Researcher: The target is a MarR family DNA-binding transcriptional regulator from Paenibacillus: MYLIKWIFTTVRREIETALRPLGLTSPQSQTLYILAMSPGVTNTDLEKLLLIDKSSVTSLVNGIVKKNWAVRKSHPEDARMKQIYLTEEGLEIHKTAERTIEAIKSSVGETLSVGESETLRGLLKKILHDYRYANTRV

The starting minibinder has 69 residues: SDDDDEELEFMLQAAFLLMLMAKDIEDKEIAVDAYEEVKKKVGGKFKDAMKFLDSFFNTEKPLLIAEKQ

Backbone model:
């Protein structure tokens, strides 16, 4: 019990410390990822993909545009609909966040052998599966 | 109550670690599903940890969906 809590606390601290200078919130990170994969999505598309309301999308997009991470362009079929594109800076912030988390993941993997990692992963899957399956706790 | 809280906290931490160690889509789906199930029971507890975990899992959820597509 305490060892897993200690590992969680340590890894959380590493992630928070590494990402804090970017000023990147979770919704912003999600949005930059979506824009990297699907350039030119609209606010309506983001409402559906992020499952948040219209005012929240507007605020989120305004924030990333203000940071120069994205730009709005008029939709070719309806000028009232704005298509959203990453800037070069926005793409670099997205890539940096991805690399940071991946580096932390790799660092955890270097502590354990392949066999140890497979065993721990299997035990975690078993614990989580049994928790979901045990209806007596519900 | 404190014992129940420790179990919930342990399950949140286990879901996080599985997501961190995930090898494939199946591992990620188990971690996300488990996190969402435990989150239903948290009831506003562990506010600082939940803020971090929501940020972490919300970043991973879009990536998981994209890998399926």

What does the site look like?

Modeller: It is mostly helical. Binder helix 1 lies against hydrophobic target residues including I4, F8, L124 and L128. Helix 2 faces the target's basic R121, K125 and R132, and helix 3 runs from target F8 toward Y33. All structures and binding effects here are computed estimates, untested by experiment.

Researcher: Would D33E+A49E disrupt binding to the target?

Modeller: No, predicted binding looks undisturbed. In helix 2, E33 loses the salt bridge that D33 makes with target R132. In helix 3, A49 only grazes target R12, while E49 rests against target F8. Neither change is kept.

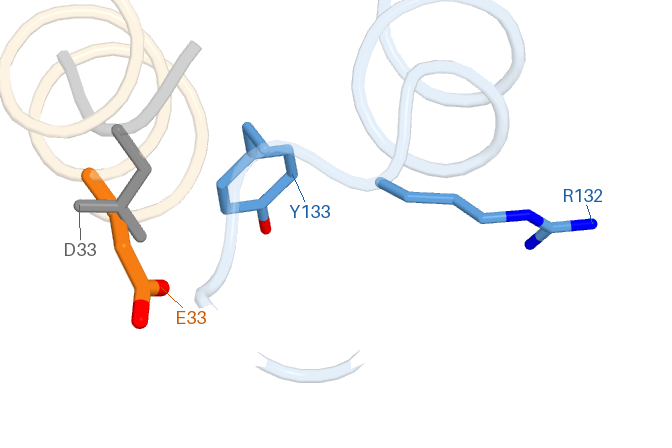
D33E beside target R132 and Y133, with the old side chain gray, the new one orange and target residues blue. Throughout, dashed lines are the polar contacts of just the one model drawn; some don't hold up in repeat predictions, and the text doesn't count them.

Researcher: What happens to binding in the L63W mutant?

Modeller: It likely stays put. L63 in helix 3 leans on target Y33, whereas tryptophan finds no steady partner, suggesting that this contact is dispensable. Leucine stays.

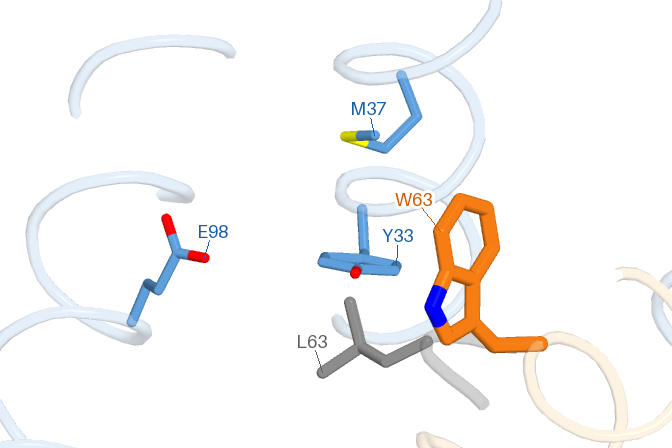
L63W with target Y33, M37 and E98.

Researcher: My colleague thinks A34T binds more poorly than the starting design. Is that true?

Modeller: No, predicted binding is comparable. A34 in helix 2 sits against target L128, which the larger, more polar threonine hardly touches. Binder A15 also loses that leucine while I30 gains it, perhaps compensating. Alanine stays.

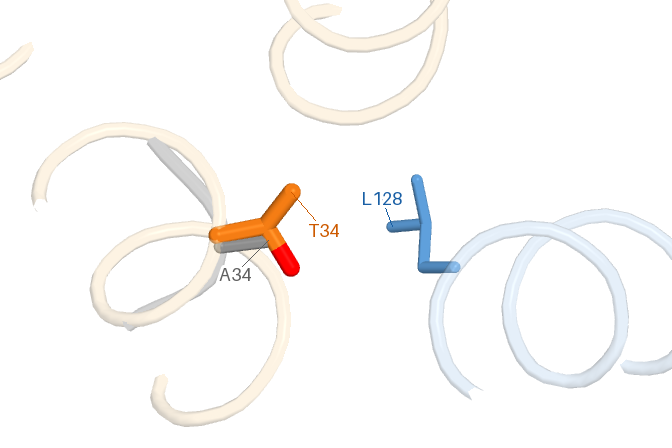
A34T near target L128, with the old binder laid onto the new pose.

Researcher: What does E6L+A14M do to the interaction?

Modeller: Nothing notable; the modelled interaction holds. Both positions are in helix 1. E6 skims target M1, and L6 has no stable contact. M14 extends beyond alanine's partner, target L128, to I4, L124 and I127, but binder F10 loses target I127. The added packing may partly replace existing packing, and the pair is set aside.

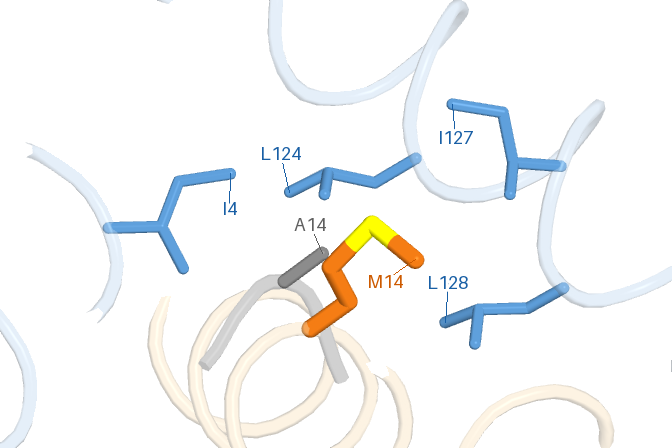
A14M among target I4, L124, I127 and L128.

Researcher: True or false: M11V makes a weaker binder.

Modeller: False; computed binding barely shifts. The shorter valine in helix 1 keeps target Y131 but no longer reaches I127, so methionine's length seems unnecessary. With no advantage to valine, M11 stays.

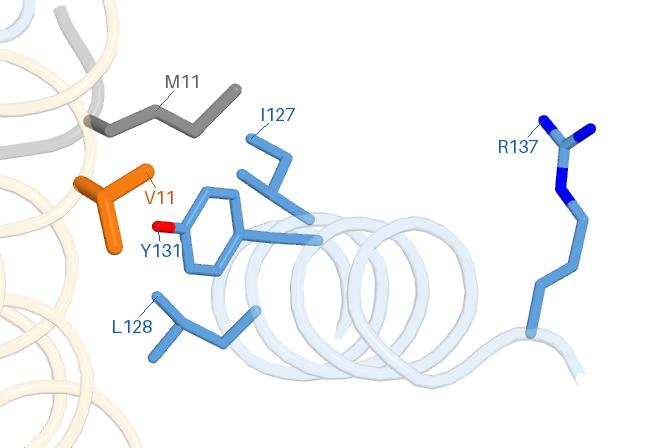
M11V with target I127, L128, Y131 and R137.

Researcher: True or false: L18D would boost affinity.

Modeller: False; predicted affinity falls sharply. L18 in helix 1 nestles against target L124, K125 and L128. The mutant cannot be placed reliably on the target, so its contacts are unknown. Aspartate probably removes hydrophobic packing and puts a charge where shedding water is costly. Leucine stays.

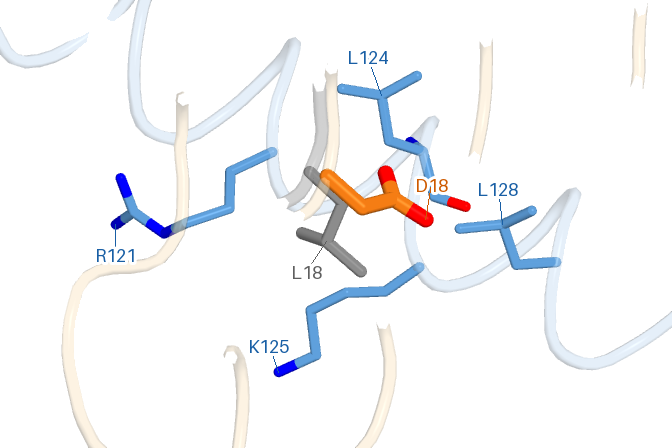
L18D laid onto the earlier design's pose, with target R121, L124, K125 and L128.

Researcher: Would P62L disrupt binding?

Modeller: No, it is predicted to enhance binding. P62 in helix 3 only brushes target Y33, while leucine settles against target I34. Elsewhere, binder E7 gains target Y131 and binder A49 gains target F8. Leucine offers more hydrophobic surface and restores the backbone NH that proline lacks, which may steady the helix. This becomes the best design so far.

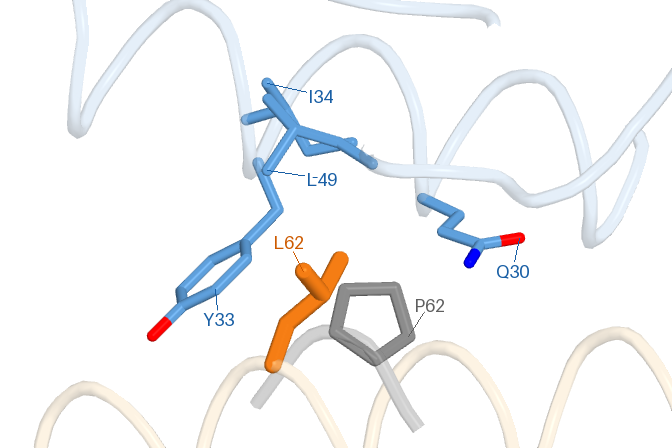
P62L with target Q30, Y33, I34 and L49.

Researcher: What happens when E7F is added to that?

Modeller: Binding is expected to stay level. Glutamate and phenylalanine both lie against target Y131 from helix 1, so the ring apparently adds little. The change is dropped.

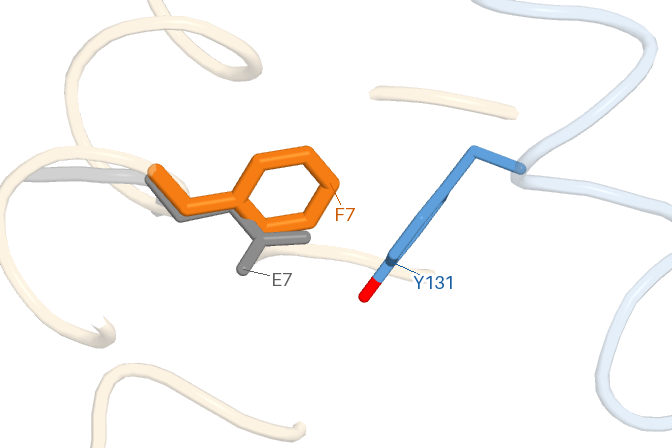
E7F beside target Y131.

Researcher: Does Q13I bind more poorly than the best design so far, as my colleague suspects?

Modeller: No, modelled binding is similar. From helix 1, glutamine in this design touches target I4, K5 and F8, and so does isoleucine. Greater hydrophobicity alone seems insufficient, and isoleucine is not kept.

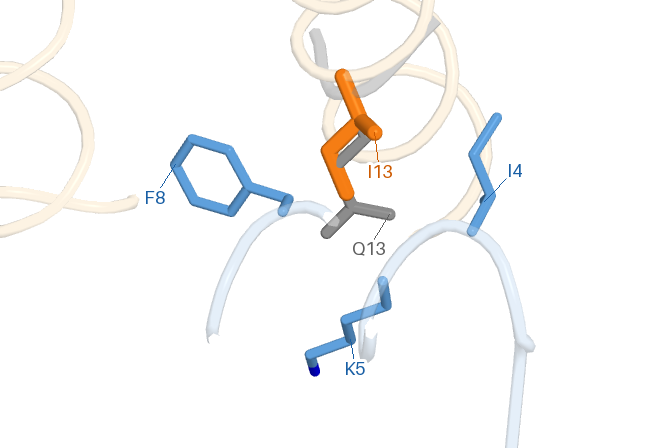
Q13I with target I4, K5 and F8.

Researcher: Tell me what Q13Y does to the interaction.

Modeller: It tightens the predicted interaction. The target partners are still I4, K5 and F8, and binder D48 loses a backbone hydrogen bond to target R12, so the contacts alone don't explain the gain. A broad aromatic ring may cover this patch better than glutamine or isoleucine. Q13Y joins P62L in the best design so far.

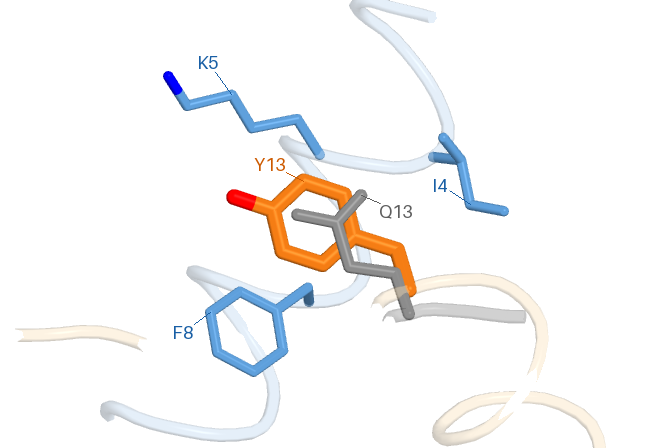
Q13Y with target I4, K5 and F8.

Researcher: True or false: F52Y weakens binding.

Modeller: False; predicted binding hardly moves. F52 in helix 3 contacts target F8, R12, I15 and E16. Tyrosine, with its extra hydroxyl, retains only F8 and R12, which appears tolerable. Phenylalanine stays.

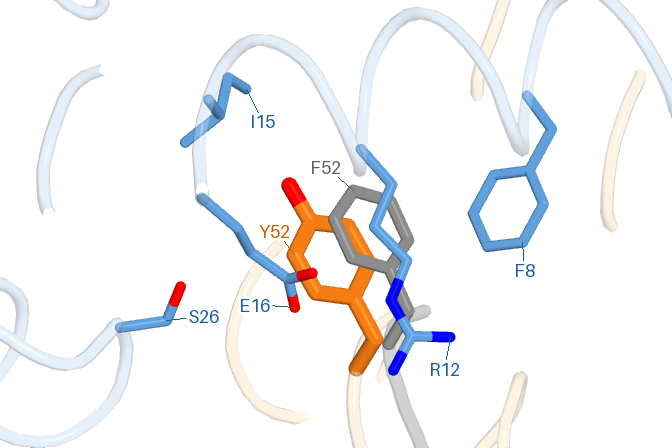
F52Y with target F8, R12, I15, E16 and S26.

Researcher: True or false: M11I+D27E would raise affinity.

Modeller: False; computed affinity stays level. In helix 1, I11 trades target I127 for L128 and keeps Y131. In helix 2, the longer E27 preserves aspartate's salt bridges to target R121 and K125 and also lies along those residues. Both changes conserve the local chemistry, which may explain the result. Neither is kept.

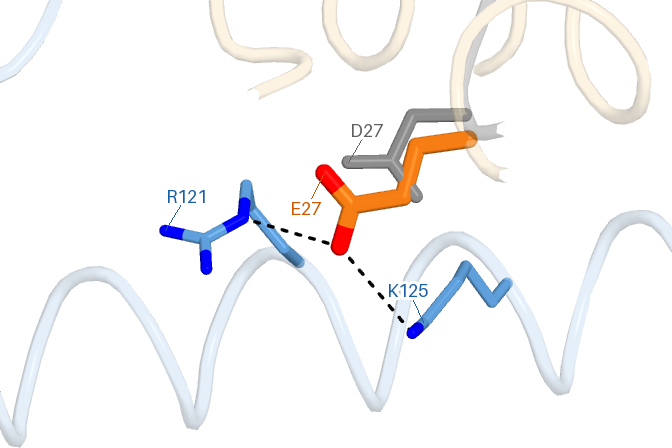
D27E with target R121 and K125.

Researcher: Would Y13V disrupt binding?

Modeller: Yes, binding is predicted to weaken. Valine keeps target I4 and F8 but loses K5, which binder E9 now touches. It is smaller than the other residues tried here and probably covers the patch less well. Tyrosine stays.

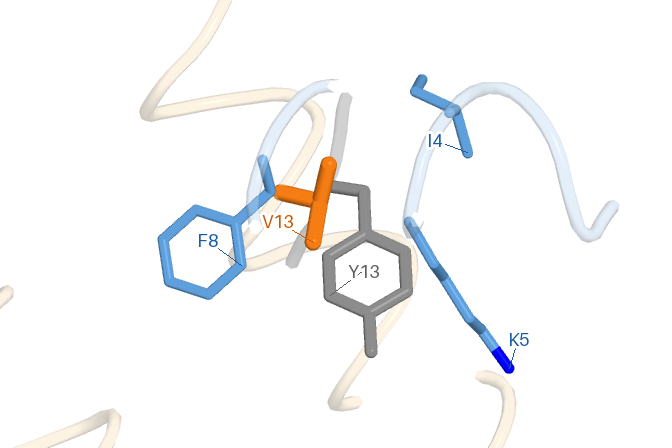
Y13V with target I4, K5 and F8.

Researcher: What happens to binding with L53K?

Modeller: It is expected to go down. Both side chains reach target F8 from helix 3, but in the mutant binder A49 loses that ring and binder L62 loses target Y33, despite new contacts from binder N58 and T59. A charge beside the hydrophobic ring may shift how the helix sits. Leucine stays.

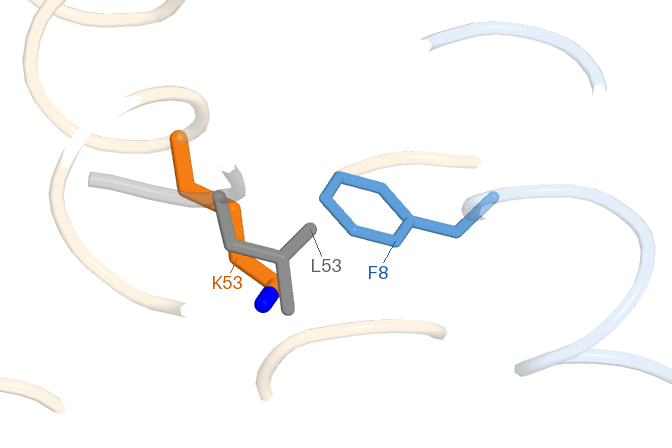
L53K beside target F8.

Researcher: My colleague expects D33E alone to bind more poorly than the best design so far. Do you agree?

Modeller: No, predicted binding is comparable. In this design D33 has only a glancing contact with target R132, and glutamate has no lasting one, so there seems little to lose. Aspartate stays.

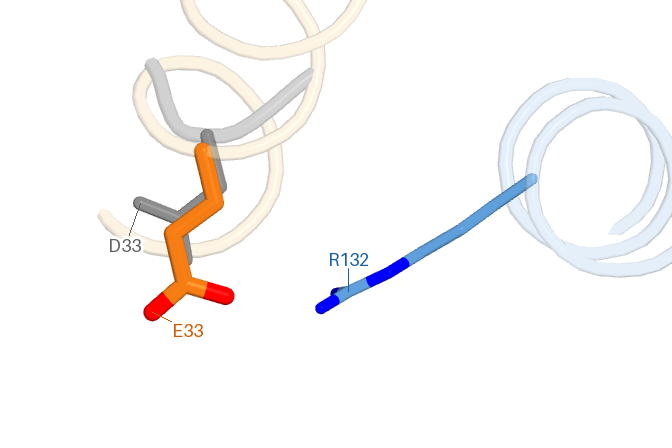
D33E near target R132.

Researcher: What does Y13Q+F16M do to the interaction?

Modeller: It greatly loosens the modelled interaction. Q13 keeps target K5 and F8 but loses I4, while M16 retains phenylalanine's partners, target F8 and V11. Helix 1 gives up two aromatic rings around target F8, plausibly leaving a poorer fit. Y13Q reverses an earlier gain, but the share due to F16M is unknown. Neither is kept.

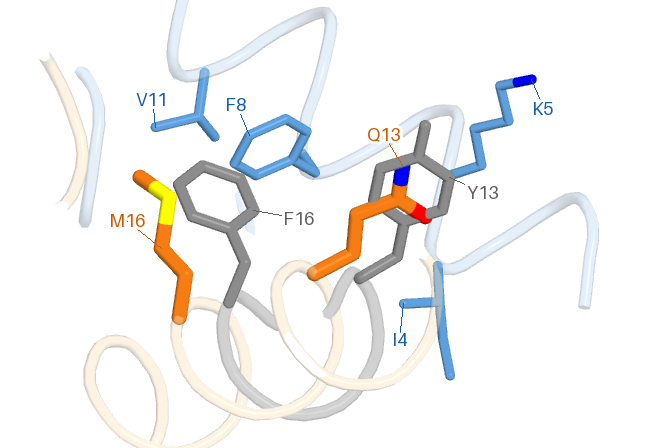
Y13Q+F16M with target I4, K5, F8 and V11.

Researcher: True or false: M21L+S55W makes a weaker binder.

Modeller: False, it is predicted to bind more strongly. In helix 1, L21 exchanges packing against target S117 for R121, keeping target L120 and the backbone hydrogen bond to R121. In helix 3, S55 hydrogen-bonds to target S26, whereas W55 spreads across target I15, L19, S26, Q30 and I101, with a backbone hydrogen bond to Q30. Binder E37 also gains a salt bridge to target R132. Tryptophan may fill a partly hydrophobic space that serine leaves open, but neither change is assessed alone. Both enter the best design so far.

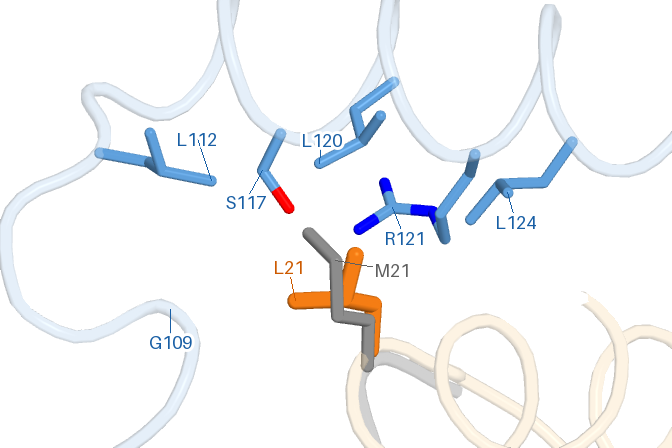
M21L with target G109, L112, S117, L120, R121 and L124.

Researcher: True or false: A49D would boost affinity.

Modeller: False; predicted affinity stays level. Aspartate in helix 3 keeps alanine's contact with target F8, and both it and binder D48 form salt bridges with target R12. The cost of stripping water from the charges may offset their attraction. Alanine stays.

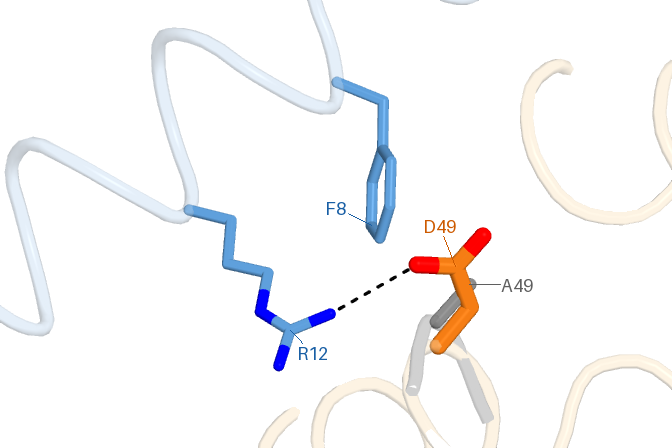
A49D with target F8 and R12.

Researcher: Which design is best overall?

Modeller: The one carrying Q13Y+M21L+S55W+P62L. It is predicted to bind far better than the start, with a confidently modelled interface. Its sequence is: SDDDDEELEFMLYAAFLLMLLAKDIEDKEIAVDAYEEVKKKVGGKFKDAMKFLDWFFNTEKLLLIAEKQ

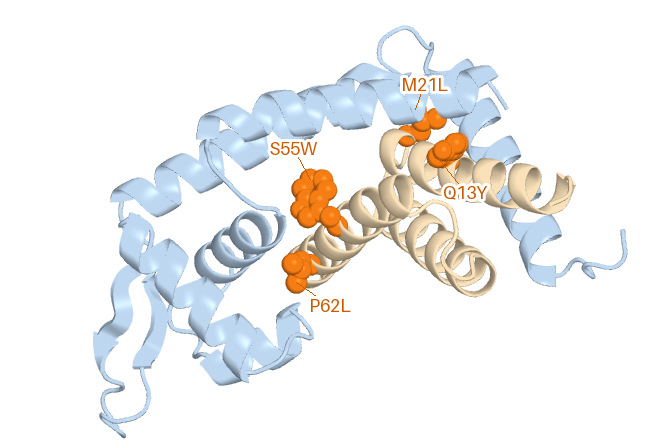
The whole final complex, with the target pale blue, the binder pale orange and side chains that differ from the start as orange spheres.

Researcher: What does this target want from a binder?

Modeller: The predictions favor well-fitted hydrophobic side chains on helices 1 and 3. That means leucine at binder position 18 against target L124 and L128, and tyrosine at 13 and leucine at 53 around target F8, alongside binder F16 and F52. They also favor leucine over proline at 62, near target I34, and leucine at 21 together with a bulky tryptophan at 55.

Acidic binder residues at 27 and 37 complement the target's R121, K125 and R132, but extra salt bridges to target R12 bring no predicted gain. Binder positions 7, 11, 33, 34, 49 and 63 tolerate the changes tried. The predictions argue against putting a charge at 18 or 53, shrinking 13 to valine, or removing the rings at 13 and 16 together.